User: The target is an Hpt domain protein from Marinilabiliaceae, and the binder is a nanobody, numbered sequentially along its chain.

Target: MIEKIKKGFINDTLNDLKTIENDLNADMANNAPEGVVEKVFMTVHKIKGTAPMVGIEGLDDIAVKMERVYNAIRNGNLSLSEEIVSNTMKLIPALKAELSNIQQNNLDSEDVNKSLRFFESLI

Starting design: DVQLVESGGGLVQPGGSLRLSCAASESIFKFWILAWYRQGPGEQRELVAVIAYNGITEYADSVKGRFTISRDNAKNMVYLLMSNLRPEDTAVYYCNRLNKGPWGQGTQVTVSS

Predicted starting complex, target first:
Amino acid sequence: MIEKIKKGFINDTLNDLKTIENDLNADMANNAPEGVVEKVFMTVHKIKGTAPMVGIEGLDDIAVKMERVYNAIRNGNLSLSEEIVSNTMKLIPALKAELSNIQQNNLDSEDVNKSLRFFESLI
Amino acid sequence: DVQLVESGGGLVQPGGSLRLSCAASESIFKFWILAWYRQGPGEQRELVAVIAYNGITEYADSVKGRFTISRDNAKNMVYLLMSNLRPEDTAVYYCNRLNKGPWGQGTQVTVSS
């Protein structure tokens, strides 16, 4: 019943994540491009709101923690840092793997867990 | 919690039309998937129509071509336009976020000669 909706969500979100990866990799020494914080926030906000409804599991914990941190940054309560960017870049592949429905034995689950703990420590 | 309140039901003859409305008590989250369900006497609640944040819609086969779901996030409204109604469309109709509770009281639609 909802396959077109699920497919559209997956494709849109994978494209968003790819854009974020490109923006964050472009040149961290020159600061992140304008709008990237808002882009990350809106992307994980969408994941949190939509993924459970279409039956995509494994994203909620990551999306909630990233959303809280990026919301604080966009509101001026926390500054974007190289450490936040580095940990964001470690979580994005985990989000992409779950959206692609690819079993990912090659993801370092401890590395993902460390990044989640880092995000928890900020808020 | 978001509260969704259904209205617009009534008694209608076969072949008739009704427009159901669903008012949210809070602003509808932009990325939510919104749905209409129905439950006939002694039946399980079934999904009837779905609309995503990007305007994509899907319908149960039993209503395809006769029902149209729409949303207006600025007005906190979800609608179901029902056309060419049949007696088997008789049910209590509910709106909600897809696969979420809690459920409102619904609105009764009765299609009878």

How does the nanobody sit?

Model: It covers two largely helical stretches. At the target's N-terminus, binder E58 hydrogen-bonds to the backbone of I2, E3 and K4, while binder I33, V50, A52 and I56 surround target I5. Along the other stretch, binder F31 lies against target M42, H45 and K46, and binder W32, I33 and CDR3 gather around target M53. Binder Y53 bridges the two, touching target F9, D12 and K46. All structures and outcomes here come from computation, not experiment.

User: What do F29L, I56V and L98G do to the binder?

Model: Predicted binding is reduced, and the mutant has no reliable pose. All three mutations shrink hydrophobic side chains that touched the target, at H45/G49, K4/I5 and I2/M53 respectively. Lost packing is plausible, but the blame cannot be assigned.

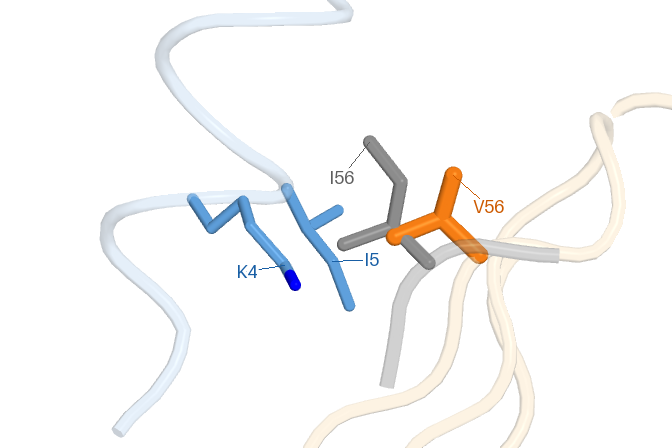
I56V beside target K4 and I5, with the old side chain gray, the new one orange and target residues blue. Only one of the repeated predictions is pictured each time, with dashes for its possible hydrogen bonds; the text counts only contacts that most of the models share.

User: And I56Y?

Model: Predicted binding is essentially unchanged. Tyrosine rests on target K4 and I5 as isoleucine did, suggesting room for a ring without much reward. The starting design remains the working design.

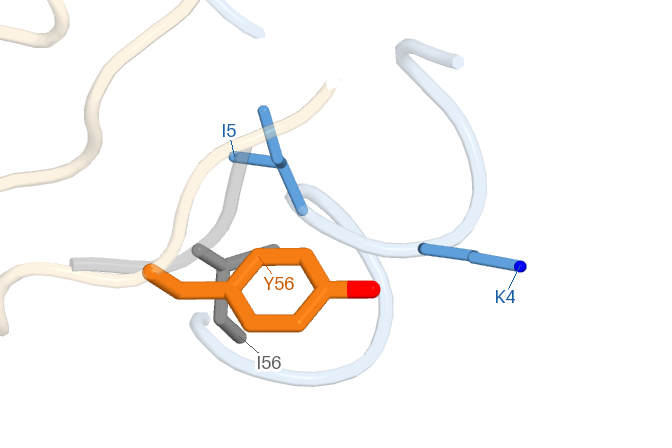
I56Y with target K4 and I5.

User: What about I33V, in CDR1?

Model: It gives a predicted gain and enters the working design. Valine keeps the hydrophobic contacts with target I5 and M53 but no longer reaches T50. Being one carbon smaller, it may fit more comfortably, though the contacts alone don't explain the gain.

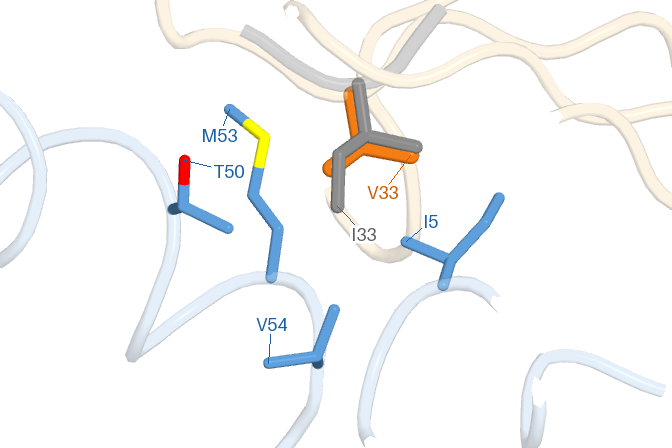
I33V among target I5, T50, M53 and V54.

User: How do I56L and Y59K fare together?

Model: The modelled interaction stays about level, so neither is adopted. Leucine takes over the packing on target K4 and I5, and binder position 59 only grazes target M1 with either side chain.

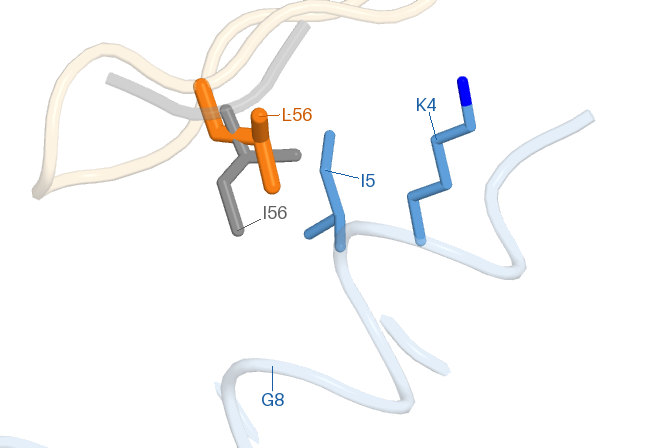
I56L near target K4, I5 and G8.

User: And the same pair with K100S?

Model: This mutant is favored by the calculation, and all three mutations join the working design. Since the pair alone was neutral, K100S appears to make the difference. Binder K100 lay against target M53, which serine hardly reaches, and binder Y53 gains packing on target F9 and T50. Removing a long, charged side chain may let the interface settle.

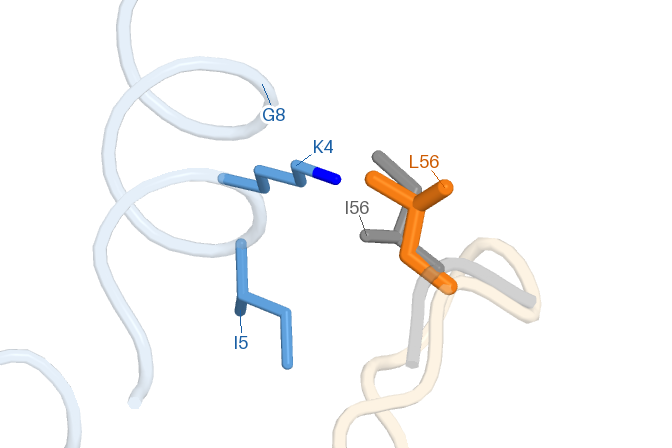
I56L in this mutant, with target K4, I5 and G8.

User: What happens with K30S?

Model: The modelled interaction gets weaker, so lysine stays. It only brushed target M42, and serine makes no lasting contact. Binder I28 also leaves target H45, but these small changes explain little.

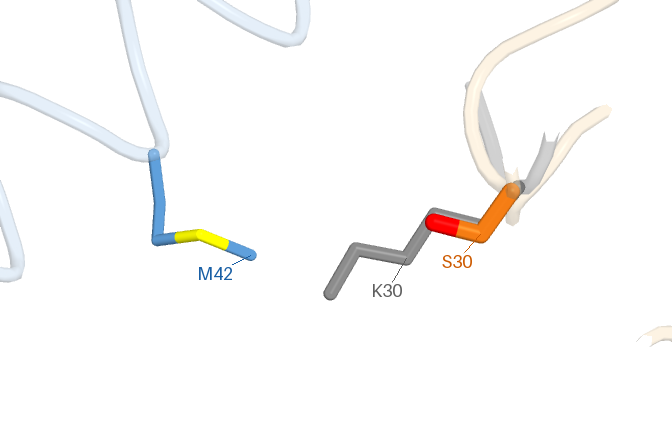
K30S beside target M42.

User: What of Y53S with L98W?

Model: They bring a large predicted loss, with no dependable pose. Serine removes the ring that touched target F9, K46 and T50 and hydrogen-bonded to D12. Tryptophan adds bulk where leucine met target I2 and M53. Either could be responsible.

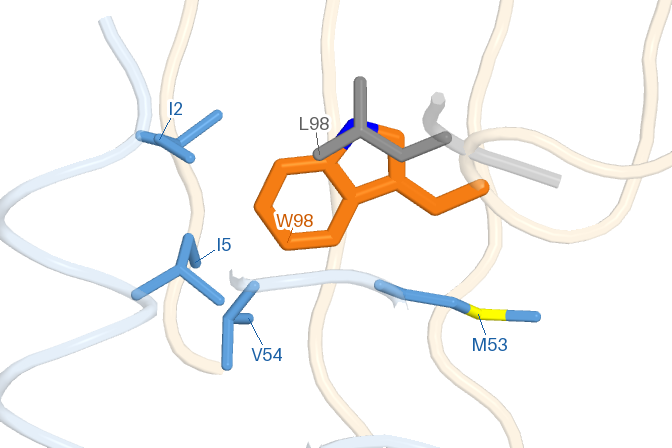
L98W with target I2, I5, M53 and V54.

User: And Y53Q alone?

Model: Predicted binding is sharply reduced. Glutamine still touches target K46 and hydrogen-bonds to T50, but loses F9 and D12. Binder F31 also loses its packing on target K46 and its backbone bond to T50. The tyrosine ring probably both fills this space and supports its neighbor, so it stays.

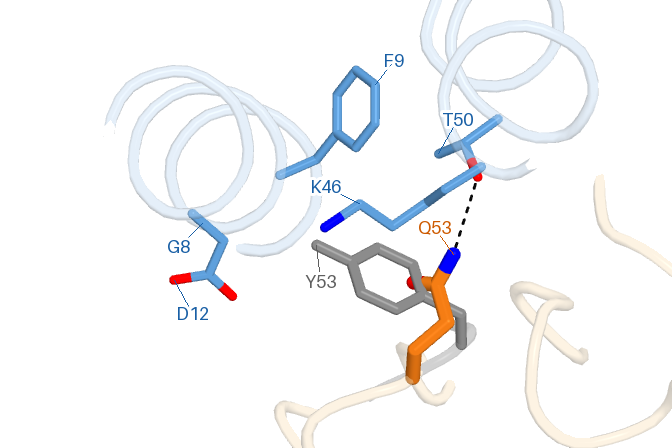
Y53Q among target G8, F9, D12, K46 and T50.

User: What do F29G and A52S do?

Model: The modelled interaction gets stronger, and both pass into the working design. Binder F29 had already lost steady contact, and glycine makes none, while serine sits on target I5 as alanine did. Binder K30 now packs on target M42, and binder L56 on target K4. Neither mutation can be credited alone. Binder Y53 loses its hydrogen bond to target D12, so that bond seems dispensable.

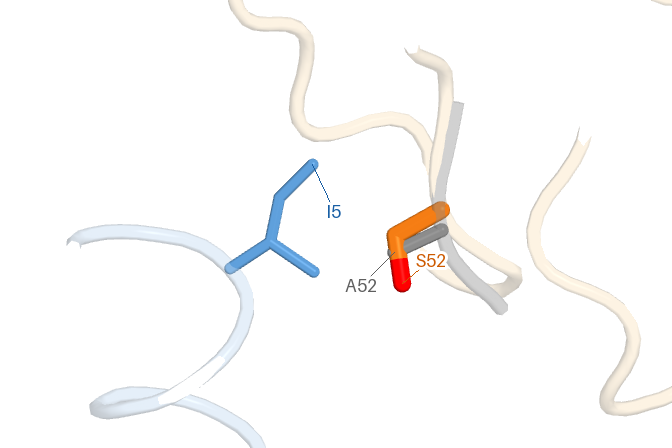
A52S against target I5.

User: How about F31I, E58Q and N99P?

Model: The mutant is much less likely to bind, by the model, and finds no convincing pose. It removes the ring from target M42, H45 and K46, and neutralizes the glutamate that bonded to the target's N-terminal backbone. Proline also replaces the asparagine bonded to the backbone of target M53. Their effects can't be separated.

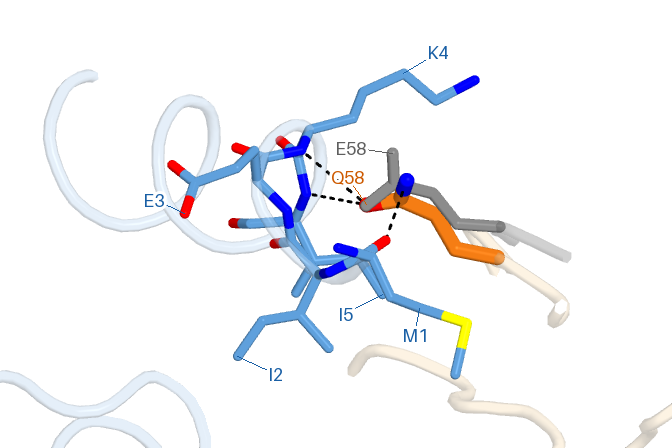
E58Q beside target M1, I2, E3, K4 and I5.

User: What does F31P do alone?

Model: It causes a large predicted loss. Proline keeps target H45, K46 and the backbone bond to T50, but both it and binder K30 lose target M42. The reach of the aromatic ring seems important, though proline may also constrain the loop.

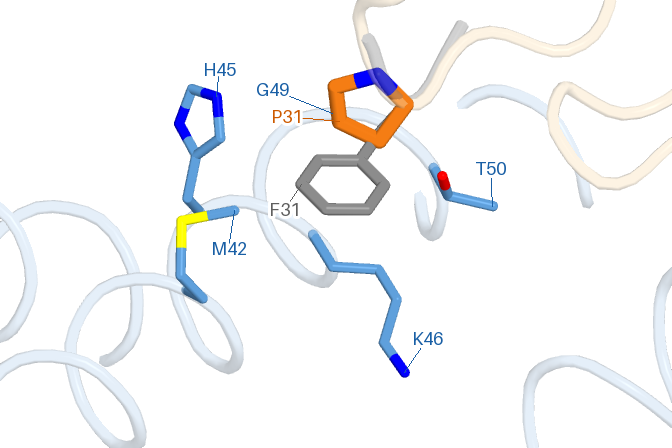
F31P with target M42, H45, K46, G49 and T50.

User: And F31R, L56E and K59Y?

Model: The calculation strongly disfavors them and yields no trustworthy pose. Arginine could bring positive charge near target K46, and glutamate replaces hydrophobic packing on target K4 and I5. Position 59 merely returns to tyrosine. The new charges are likely suspects, but neither is isolated.

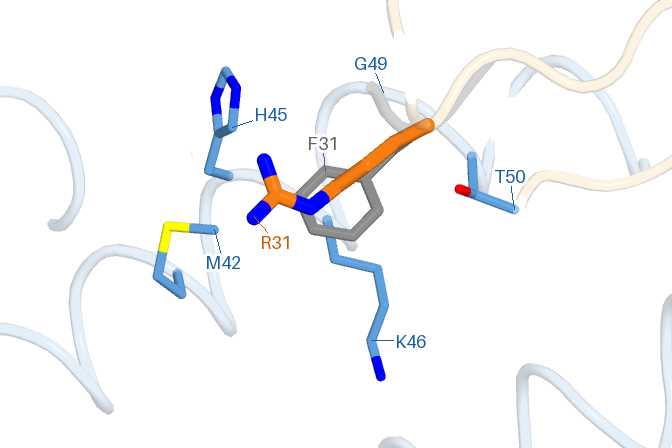
F31R laid onto the earlier pose, near target M42, H45, K46 and T50.

User: What about W32L, V50F and N99V?

Model: Predicted binding falls steeply, and the pose is unresolved. Leucine offers target M53 less surface than tryptophan, phenylalanine may crowd target I2 and I5, and valine's side chain cannot hydrogen-bond to the M53 backbone. Any of these might contribute.

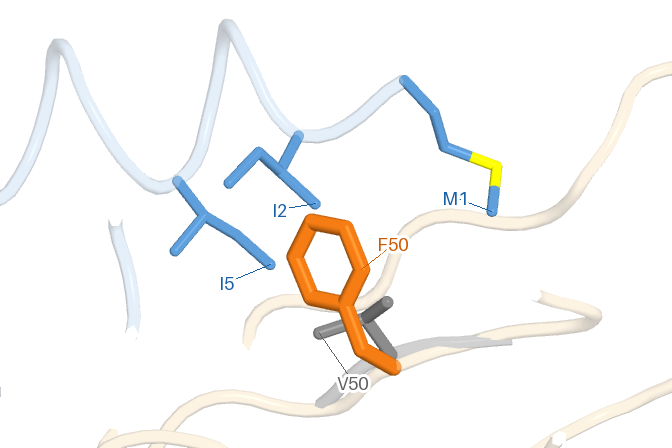
V50F laid onto the earlier pose, with target M1, I2 and I5.

User: How do F31Y and N54T compare?

Model: They give a predicted loss. Tyrosine keeps all of phenylalanine's contacts, while threonine gives up a faint touch on target D12. Binder E58 also drops its bond to the backbone of target I2. The contacts don't reveal which mutation matters.

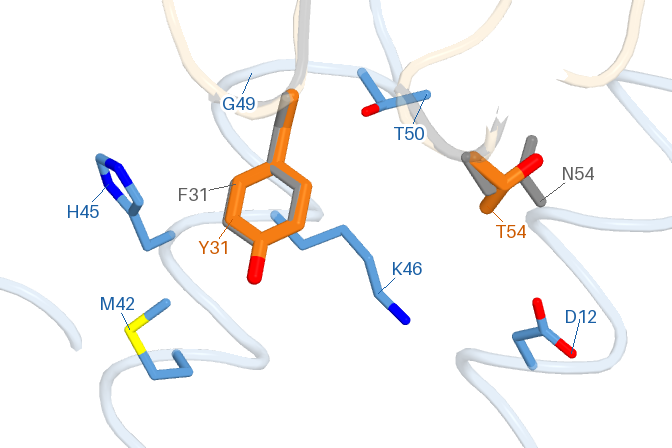
F31Y and N54T with target D12, M42, H45, K46 and T50.

User: And R97Q with N99L, in CDR3?

Model: The modelled interaction gets weaker. Glutamine touches target M53 as arginine did. Leucine packs on target M53 and V54 but forfeits asparagine's bond to the M53 backbone. Added packing may not repay that bond, although R97Q also removes a charge.

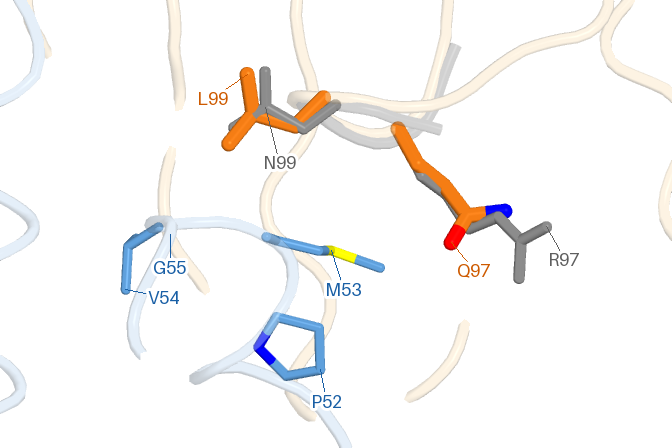
N99L and R97Q near target P52, M53, V54 and G55.

User: What comes of F31I, W32Y and K59Y?

Model: Predicted binding is greatly reduced. Isoleucine at 31 makes no steady contact, and tyrosine at 32 meets target F9 and T50 instead of M53. Position 59 remains peripheral. Binder V33 loses target M53 too, suggesting that CDR1 has come out of place.

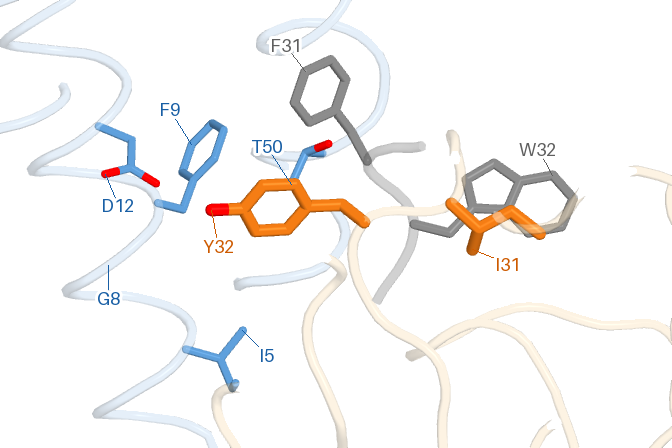
W32Y and F31I with target I5, F9, D12 and T50, the old binder laid onto the new pose.

User: What about S52T and K59M?

Model: The result is a large predicted loss. Threonine still touches target I5, and methionine only skims target M1. Binder E58 gains a salt bridge to target K4 but loses target I2, and binder L56 leaves K4. Threonine's extra methyl may crowd I5, though K59M could contribute.

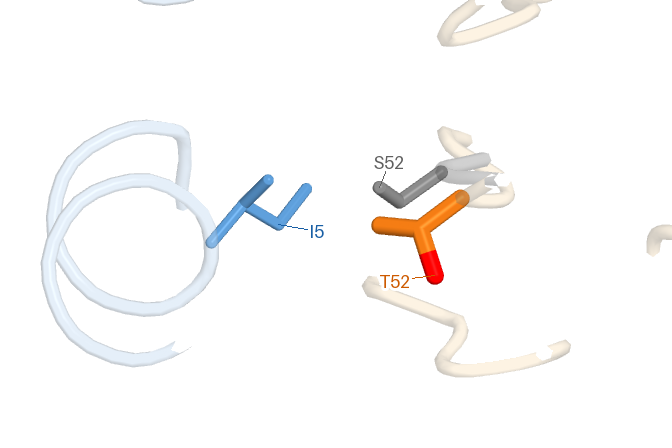
S52T against target I5.

User: And V33D, R97L and N99G?

Model: This mutant is far less likely to bind, by the model, and has no reliable pose. All three original residues contacted target M53. Aspartate puts a charge against that hydrophobic side chain, leucine shortens position 97, and glycine removes the hydrogen-bonding amide. Each could be costly.

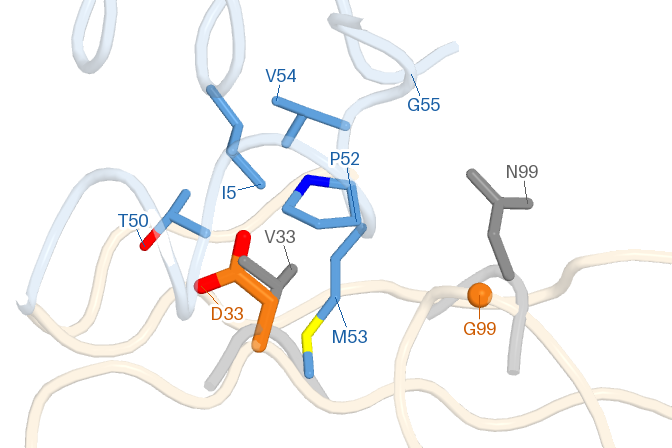
N99G and V33D laid onto the earlier pose, near target I5, T50, M53 and V54.

User: What do V33W and N99W do?

Model: They are strongly disfavored by the calculation, and the pose shifts. Binder W33 reaches target I5, T50 and M53, hydrogen-bonding to T50, while binder W99 trades the M53 backbone bond for packing. Binder F31 loses target M42 and H45 to binder W32. The added bulk probably displaces CDR1, and the working design stands.

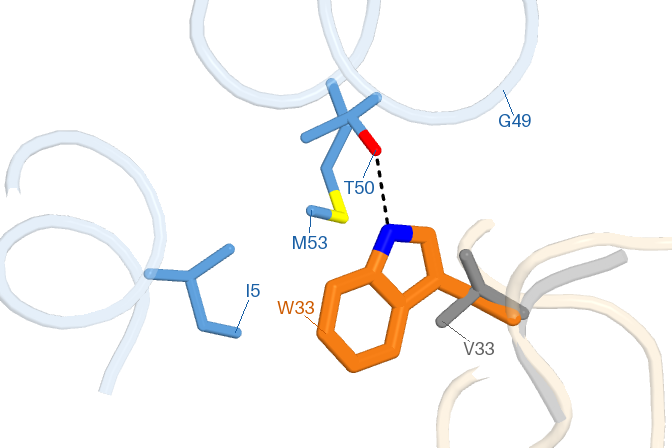
V33W with target I5, G49, T50 and M53, the old binder laid onto the new pose.

User: Which design comes out best overall?

Model: The working design carrying F29G, I33V, A52S, I56L, Y59K and K100S. Its predicted binding is greatly improved over the start, and its interface is modelled with confidence.

Final design: DVQLVESGGGLVQPGGSLRLSCAASESIGKFWVLAWYRQGPGEQRELVAVISYNGLTEKADSVKGRFTISRDNAKNMVYLLMSNLRPEDTAVYYCNRLNSGPWGQGTQVTVSS

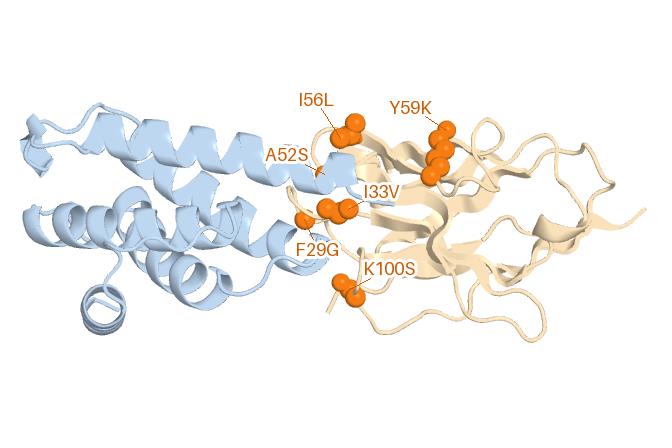
The final complex, with the target pale blue, the binder pale orange and side chains that differ from the start as orange spheres.

User: What does this target want from a binder?

Model: The predictions favor keeping two aromatic anchors, binder F31 against target M42, H45 and K46, and binder Y53 against target K46 and T50. They also favor valine over isoleucine at binder 33, lysine at 30 and serine at 100.

Around target I5, the best design uses compact V50 and S52, while binder 56 accepts isoleucine, leucine or tyrosine. Binder E58 holds the target's N-terminal backbone, binder W32, R97 and L98 cover target M53, and binder N99 bonds to its backbone. These five look worth keeping, although they were only changed in combinations.

The calculations argue against removing either aromatic anchor and, less certainly, against adding bulk at binder 33, 50 or 52, placing charge on the hydrophobic patches, or trading backbone hydrogen bonds for extra packing.